User: A histidine sits in a helix, just after an aspartate, at the site an antibody Fv is designed to cover on a bacterial XRE family transcriptional regulator.

The target sequence: MSTSKRPWWDWVQKHLDDHNLLAADMVKRCSFDHARVSRWREGVNASVPHSKEVAEFFGMDVREGLIAAGYLTREESGLAEGSQAAKPRRLHVADLTDEELVDELARRLASRT

The starting Fv: VH: EVQLQQSGAELVKPGASVKLSCTASGFPFTQHFMHWVKQRPEKGLEWIGRIFPGYGDTKYDPKFQDKATITADTSSNTAYLQLSSLTSEDTAVYYCAGDSDKGIAYWGQGTTLTVSS VL: DIQMTQSPASLSASVGETVTITCRASGNIDGDLAWYQQKQGKSPQLLVYNADRLADGVPSRFSGSGSGTQYSLKINSLQPEDFGSYYCQHYYLSLRTFGGGTKLEIK

Backbone model:
Amino acid sequence: MSTSKRPWWDWVQKHLDDHNLLAADMVKRCSFDHARVSRWREGVNASVPHSKEVAEFFGMDVREGLIAAGYLTREESGLAEGSQAAKPRRLHVADLTDEELVDELARRLASRT
Amino acid sequence: EVQLQQSGAELVKPGASVKLSCTASGFPFTQHFMHWVKQRPEKGLEWIGRIFPGYGDTKYDPKFQDKATITADTSSNTAYLQLSSLTSEDTAVYYCAGDSDKGIAYWGQGTTLTVSS
Amino acid sequence: DIQMTQSPASLSASVGETVTITCRASGNIDGDLAWYQQKQGKSPQLLVYNADRLADGVPSRFSGSGSGTQYSLKINSLQPEDFGSYYCQHYYLSLRTFGGGTKLEIK
Repeated sequence: MSTSKRPWWDWVQKHLDDHNLLAADMVKRCSFDHARVSRWREGVNASVPHSKEVAEFFGMDVREGLIAAGYLTREESGLAEGSQAAKPRRLHVADLTDEELVDELARRLASRT
Repeated sequence: EVQLQQSGAELVKPGASVKLSCTASGFPFTQHFMHWVKQRPEKGLEWIGRIFPGYGDTKYDPKFQDKATITADTSSNTAYLQLSSLTSEDTAVYYCAGDSDKGIAYWGQGTTLTVSS
Repeated sequence: DIQMTQSPASLSASVGETVTITCRASGNIDGDLAWYQQKQGKSPQLLVYNADRLADGVPSRFSGSGSGTQYSLKINSLQPEDFGSYYCQHYYLSLRTFGGGTKLEIK
């Protein structure tokens, strides 16, 4: 069992360090702000939308973010053990499931009307 | 000490445009969001949008997408709110505000905009 | 988009009483909620961030609580300087939305 009290933030911090990025570099490109990051540093895991968004920021499969935030085990995800090798470029948000995409589109259309 | 100093009151005609300013001091201008908030009497507070100065990325509430343009000048630590095609509905106090790791902690004094024919 | 329903719209109370103001979000905001105080003719002032954290300099008689879709601001032992308007605001995902406000009047 991991001894980390902050498994989500430790995962985020590792990838920021690996890319020579600061938290501000992430915040400026994402939907959340510094106040949300401060909660993560306190040991709160990310929500499903935030975990996917951070994985996309790092150019990773969104399931890596869901694993890091505790929503999936690696076995449940279908990803290979230790397969989060550095990606050369960022993935688009098109990797959402059909249901997630429909939900997000409905939300956006409702906010415009 | 952080200070957000906003430009003075404006009286403008319908159909015109206006550009309001907010100058920050003691604030790491390129490391945090700057927000704009509208307040009409009896309508409460409305979030207009935000900018990350330097990077320039903006986000707007859909109600303001075609009304407001937020910009920033990192050389003067100044954020701007431009409002176009003014109507009486744009008469309000407008606040700039800066975020921190503790939420939106810093507020300017507000700028009163009056749109009158 | 997530809407915020704040209640009550107005509230009268005496000095020394305890009052509670509530906000309900139309969807989960995961504790990304702030409370602001605005006195007549002044700028808003941050009271609470992240649902239950007091901002710097805020008296301990203020407290925030809640999770998911329901949040509260509690003011213990109400003081004369506490009258004014109170607003909640979420900052979950891309948008920020204020509640409609609560006007607190001291009897």

What surrounds that histidine?

Expert: His34 shares a helical stretch with Ala35, Arg36, Ser38 and Arg39. Ser31 and Asp33 lie in the preceding loop, and Asp25, Val27, Lys28 and His50 in other helices. All structures and outcomes here are computed, not measured in a laboratory.

Binder residues carry H: or L: for the heavy or light chain, numbered sequentially along each, and target residues have no prefix. Each variant is built on and compared with the reference, the best design so far.

User: H:Ser100, in CDR-H3, grazes His34 and Ala35. True or false: H:Ser100Arg is predicted to boost affinity.

Expert: False; predicted affinity drops sharply, and no reliable pose emerges. A long, charged side chain may not fit so near the helix.

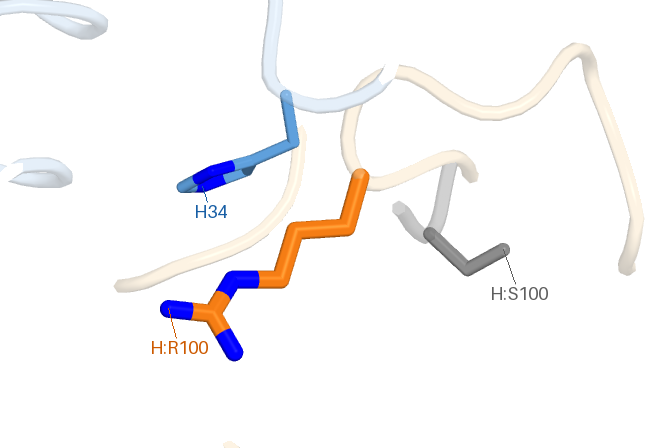
H:Ser100Arg near His34, with the old side chain gray, the new one orange and target residues blue. These views use one predicted model apiece and draw its polar contacts as dashes; the discussion ignores those that don't recur across predictions.

User: In CDR-H2, H:Phe52 rests against Lys28, while L:Asp52 in CDR-L2 brushes Arg39. Is H:Phe52Gln + L:Asp52Glu modelled as worse at binding?

Expert: Yes, far worse, with no trustworthy pose. Losing an aromatic surface could matter, but the edits cannot be separated.

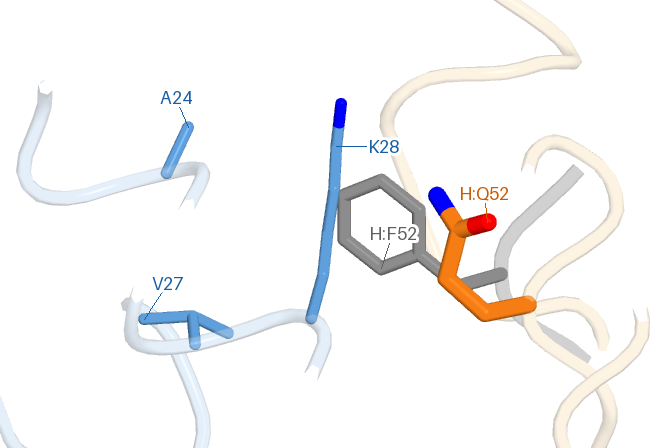
H:Phe52Gln with Ala24, Val27 and Lys28.

User: H:Asp99, in CDR-H3, lies close to the similarly charged Asp33. Is H:Asp99Glu expected to keep, gain or lose binding?

Expert: It is likely to lose binding, and its placement is uncertain. Glutamate retains the repelling charge, and its extra length may fit poorly.

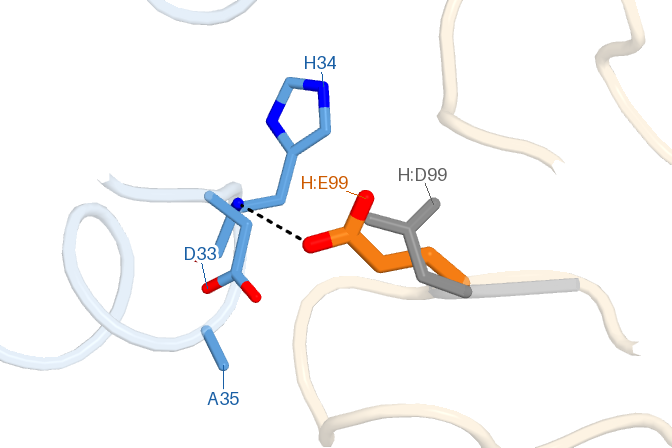
H:Asp99Glu with Asp33, His34 and Ala35.

User: H:Phe33 in CDR-H1 leans on Val27, and L:Leu93 in CDR-L3 skims Ser31, Pro49 and His50. With H:Phe33Tyr + L:Leu93Asp, would the complex be more or less stable?

Expert: Much more stable in the prediction, so this becomes the reference. The pose shifts: H:Tyr33 lies against Asp33 and His34 and hydrogen-bonds to the His34 backbone, while L:Asp93 hydrogen-bonds to His50. H:Phe52 moves from Lys28 to His34. Both new side chains offer polar groups to polar neighbours, a plausible benefit, though neither can take the credit alone.

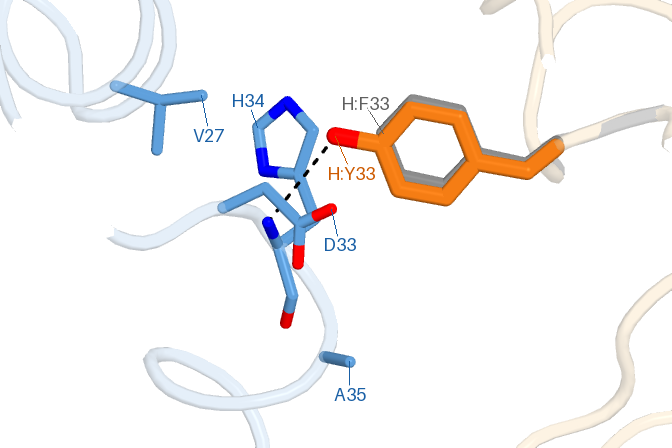
H:Phe33Tyr with Val27, Asp33, His34 and Ala35.

User: Neither H:His32 in CDR-H1 nor H:Ser100 now makes steady contact. Does H:His32Leu + H:Ser100Thr sacrifice predicted binding strength?

Expert: No, predicted strength improves, and both edits are carried forward. H:Leu32 stays off the target and H:Thr100 only grazes His34. Elsewhere, H:Tyr55 gains a hydrogen bond to Asp25 and H:Asp99 one to His34, while H:Tyr33 loses its bond to the His34 backbone. The benefit may come indirectly, through loop shape.

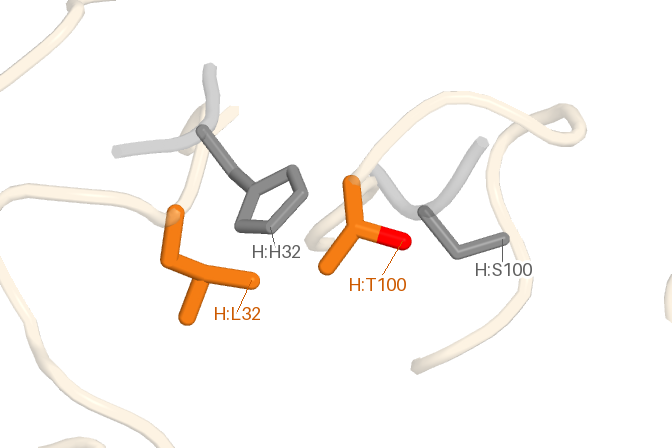
H:His32Leu and H:Ser100Thr, with no target residue close enough to draw.

User: H:Tyr55, in CDR-H2, both rests on Asp25 and hydrogen-bonds to it. What's the likely effect of H:Tyr55Ala?

Expert: Likely a loss in binding. Alanine makes no steady contact, and across the interface L:Asp93 loses Ser31 and His50. Other contacts form, but apparently cannot replace the tyrosine's ring and hydroxyl.

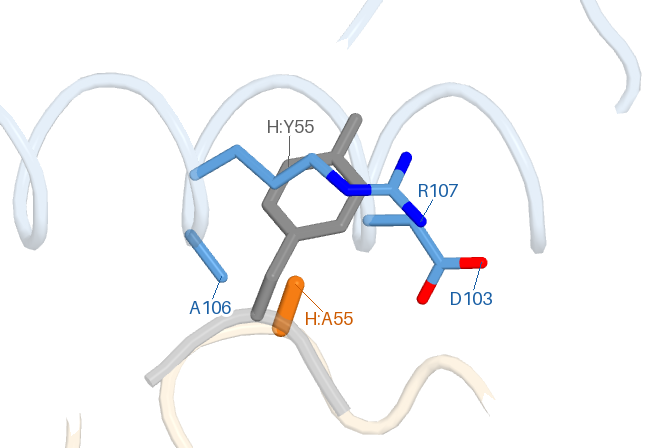
H:Tyr55Ala with the target's Asp103, Ala106 and Arg107.

User: H:Asp101 in CDR-H3 lightly touches His34 and Ser38, and L:Ala51 in CDR-L2 has no stable partner. True or false: H:Asp101Glu + L:Ala51Ser should raise computed affinity.

Expert: False; computed affinity goes down. H:Glu101 settles against Ser38 and L:Ser51 stays clear, but the bond from H:Tyr55 to Asp25 disappears. That may be the cost, though which edit causes it is unclear.

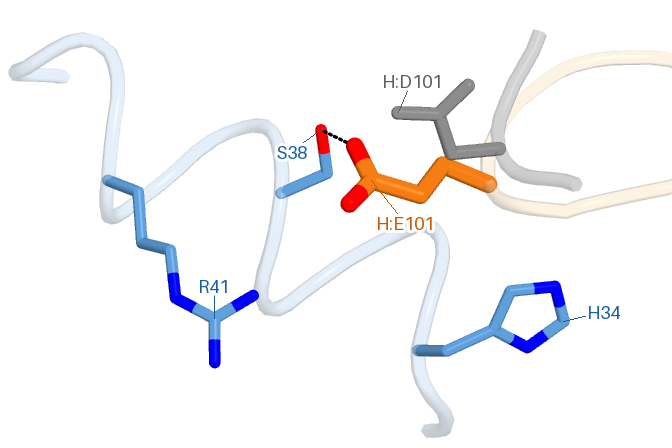
H:Asp101Glu with His34, Ser38 and Arg41.

User: H:Gly103 in CDR-H3 and L:Ala55 in CDR-L2 both lack steady contact. Is H:Gly103Asp + L:Ala55Asp predicted to bind worse than the reference?

Expert: Yes, much worse, and no dependable pose is found. The contacts don't explain it; the added negative charges might disturb the Fv's own loops.

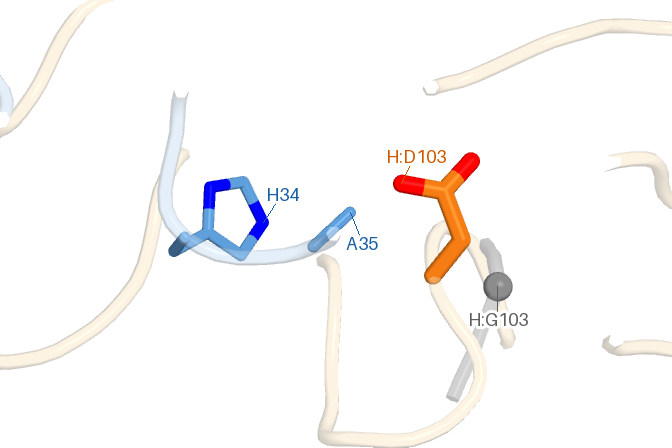
H:Gly103Asp with His34 and Ala35.

User: H:Asp99 lies against His34 and hydrogen-bonds to it, while L:Asp93 touches Ser31 and hydrogen-bonds to His50. Should H:Asp99Asn + L:Asp93Ser keep, gain or lose binding?

Expert: It is expected to lose a great deal, leaving no reliable pose. Both edits remove a carboxylate from beside a histidine. Neutral groups may be poorer partners there, but either edit could be responsible.

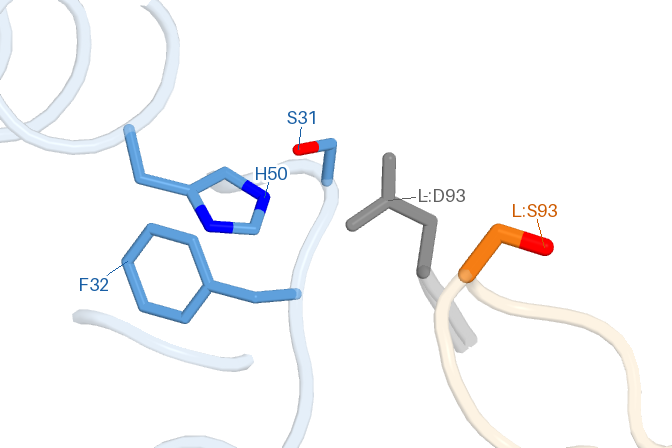
L:Asp93Ser with Ser31, Phe32 and His50.

User: L:Leu95, in CDR-L3, has no lasting target contact. Would L:Leu95Pro make the complex more or less stable?

Expert: More stable, as modelled, making this the reference. The proline also stays off the target. H:Arg50 gains a salt bridge to Asp33 as L:Arg96 loses one, H:Lys59 engages Val27, and L:Ser94 gives up hydrogen bonds to the Ser31 and Phe32 backbone. Proline is common here in kappa light chains and may hold the loop in a favorable shape.

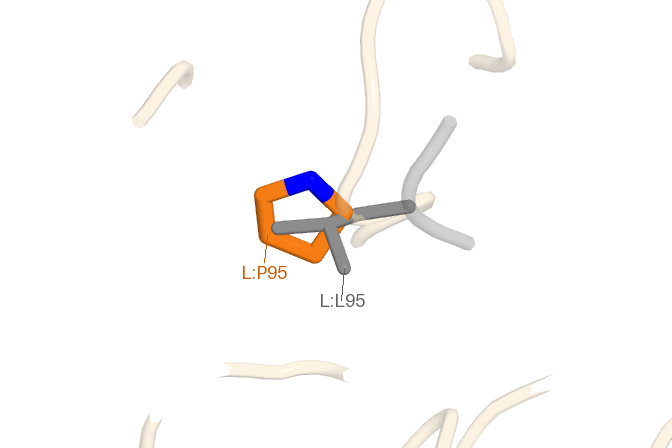
L:Leu95Pro, with no target residue near enough to show.

User: H:Thr30 in CDR-H1, like H:Gly103, makes no steady contact. Does H:Thr30Ser + H:Gly103Asp sacrifice computed binding strength?

Expert: No, computed strength is about preserved, and the reference stays. Neither new residue engages the target. H:Lys102 gains contact with Ala35 and Ser38, but H:Asp101 nears the like-charged Glu42 and L:Asp30 loses its backbone hydrogen bond to Arg36. These changes may cancel.

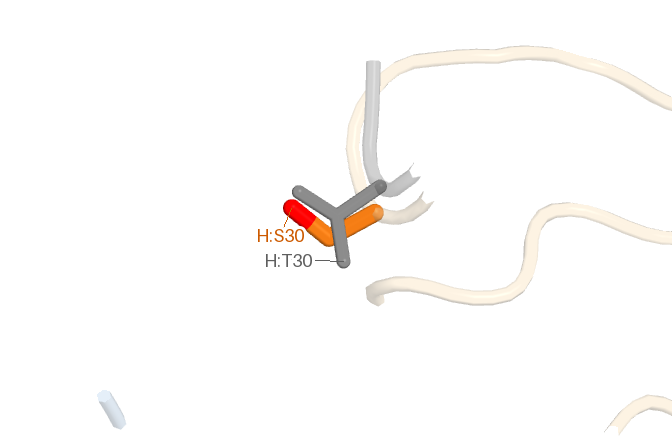
H:Thr30Ser, with no target residue within drawing range.

User: L:Leu33, in CDR-L1, doesn't steadily touch the target. What's the likely effect of L:Leu33Phe?

Expert: Likely no real change, so it is not adopted. Phenylalanine makes no contact either, and this position probably faces into the antibody.

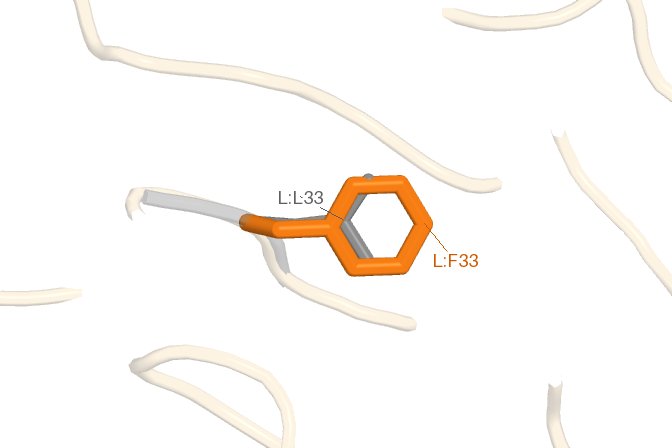
L:Leu33Phe, with no target residue close enough to draw.

User: Also in CDR-L1, L:Gly31 brushes Arg39, and L:Asp32 forms salt bridges with Arg36 and Arg39. True or false: L:Gly31Trp + L:Asp32Tyr would lift predicted affinity.

Expert: False; predicted affinity falls steeply, and the pose is unresolved. Tyrosine cannot form those salt bridges, and tryptophan may crowd the helix. Either could account for the loss.

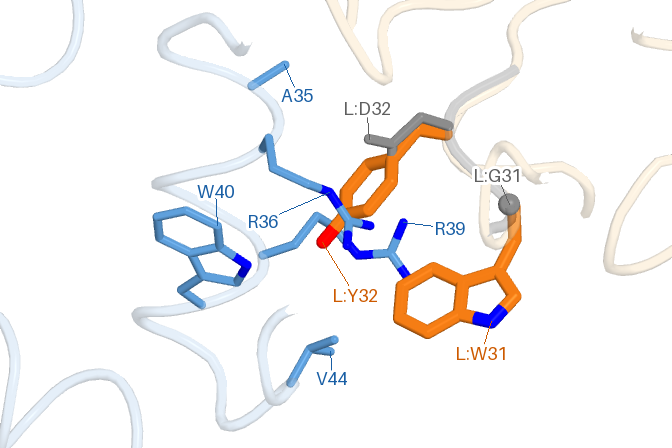
L:Gly31Trp and L:Asp32Tyr with Ala35, Arg36, Arg39, Trp40 and Val44.

User: H:Met34 in CDR-H1 has no steady target partner, nor does H:Gly103. Is H:Met34Phe + H:Gly103Asp modelled as binding worse?

Expert: No, it is comparable to the reference, which stays. Both new residues remain off the target, and the contacts shift as they do with H:Thr30Ser + H:Gly103Asp, pointing to the shared edit as their source.

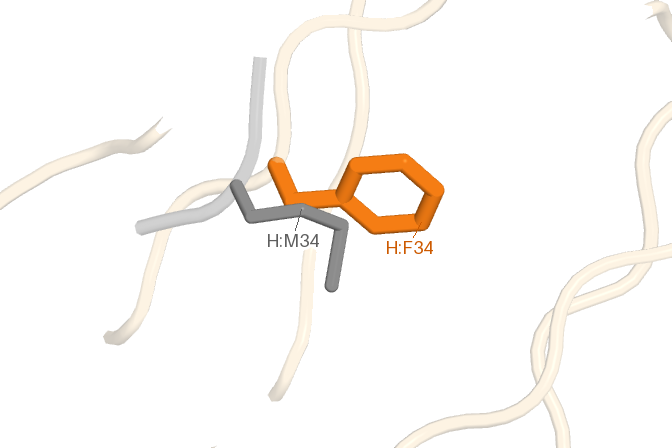
H:Met34Phe, with no target residue near enough to show.

User: H:Asp57, in CDR-H2, sits against Lys28. Is H:Asp57Trp expected to keep, gain or lose binding?

Expert: It is likely to lose heavily. Tryptophan spreads over Ala24, Asp25 and Lys28, but H:Tyr55 loses its hold on Asp25. The larger ring seems to displace a useful neighbour while removing a charge that complements the lysine.

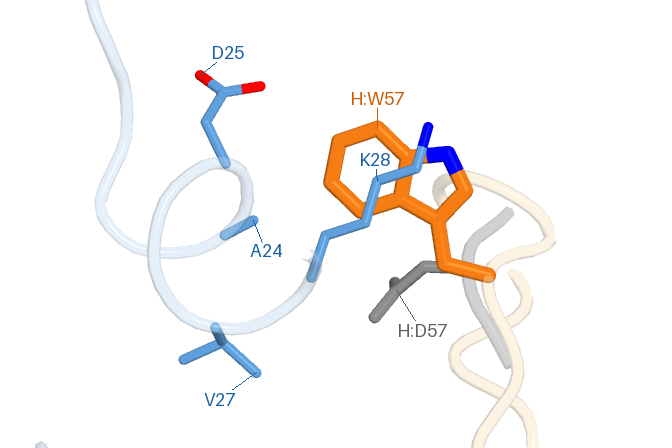
H:Asp57Trp with Ala24, Asp25, Val27 and Lys28.

User: H:Tyr33 rests against His34, and L:Asp93 hydrogen-bonds to Ser31 and His50. Would H:Tyr33Phe + L:Asp93Leu leave the complex more or less stable?

Expert: Far less stable in the model, with no convincing pose. Restoring these starting residues suggests the polar pair still matters after the later edits, without showing which member matters more.

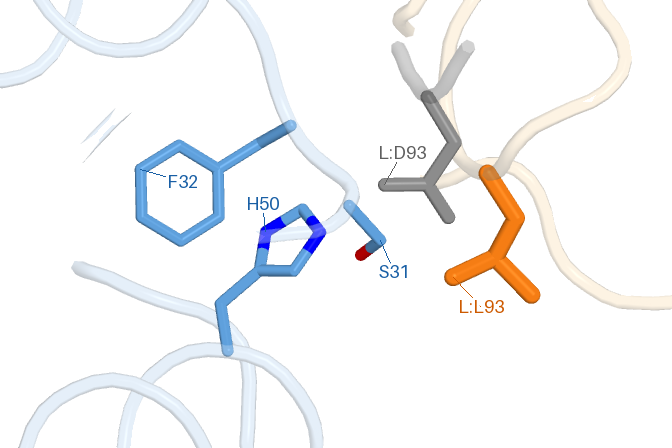
L:Asp93Leu with Ser31, Phe32 and His50.

User: With H:Gly103 still making no steady contact, does H:Gly103Asp alone sacrifice predicted strength?

Expert: No, predicted strength is roughly preserved, and the reference stands. The aspartate stays off the target, yet reproduces the shifts at H:Lys102, H:Asp101 and L:Asp30. The earlier heavy loss therefore probably involves L:Ala55Asp, alone or in combination, although that variant also lacks L:Pro95.

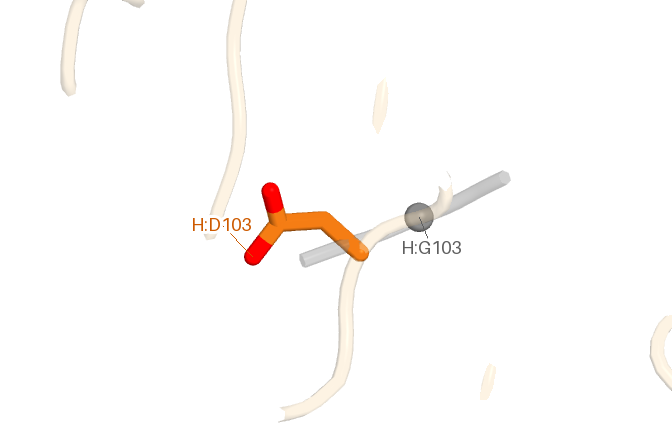
H:Gly103Asp, with no target residue within drawing range.

User: H:Tyr33 lies against His34, whereas H:Ala105 in CDR-H3 has no steady contact. What's the likely effect of H:Tyr33Asp + H:Ala105Asp?

Expert: Likely a large loss in binding. H:Asp33 still touches His34 but sits near the target's Asp33, and H:Asp99 loses its hold on His34. Charge repulsion is a plausible cause, though H:Asp105, while off the target, may contribute.

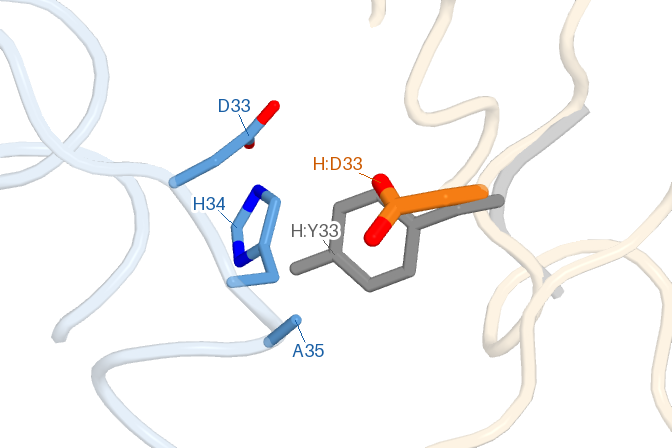
H:Tyr33Asp with the target's Asp33, His34 and Ala35.

User: Which design comes out best overall?

Expert: The one carrying H:His32Leu + H:Phe33Tyr + H:Ser100Thr + L:Leu93Asp + L:Leu95Pro. It is predicted to bind far better than the start, with a confidently modelled interface.

Its sequence: VH: EVQLQQSGAELVKPGASVKLSCTASGFPFTQLYMHWVKQRPEKGLEWIGRIFPGYGDTKYDPKFQDKATITADTSSNTAYLQLSSLTSEDTAVYYCAGDTDKGIAYWGQGTTLTVSS VL: DIQMTQSPASLSASVGETVTITCRASGNIDGDLAWYQQKQGKSPQLLVYNADRLADGVPSRFSGSGSGTQYSLKINSLQPEDFGSYYCQHYYDSPRTFGGGTKLEIK

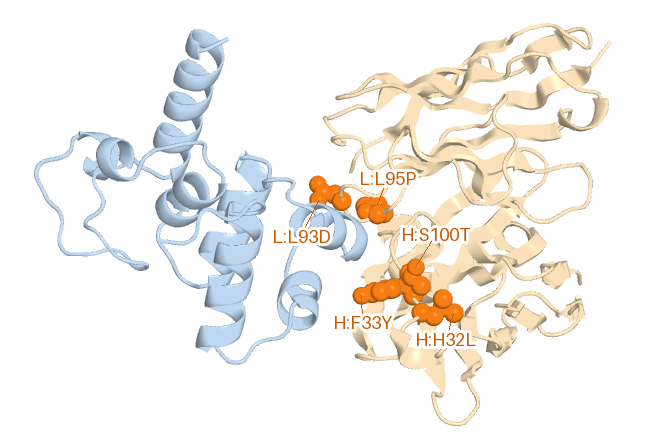
The whole final complex, with the target pale blue, the binder pale orange and side chains that differ from the start as orange spheres.

User: What does this target want from a binder?

Expert: The predictions favor short acidic side chains facing its arginines, histidines and lysine: L:Asp30 at Arg36, L:Asp32 at Arg36 and Arg39, H:Asp99 at His34, L:Asp93 at His50 and Ser31, and H:Asp57 at Lys28. H:Asp101 adds a hydrogen bond to Ser38. The target's Asp33 is met by positive charge, from H:Arg50 and the nearby H:Lys59.

Tyrosines supply both surface and hydrogen bonding, with H:Tyr33 against His34, H:Tyr55 at Asp25, and L:Tyr92 at Arg36, Ser47 and His50. Behind them, L:Pro95 is favored, as is H:Leu32 together with H:Thr100, probably for loop shape.

The predictions argue against bulk at H:57, arginine at H:100, lengthening H:Asp99 and trimming H:Tyr55. On the weaker evidence of paired edits, they also discourage removing the carboxylates at L:32, L:93 and H:99, or adding one at H:33 or L:55.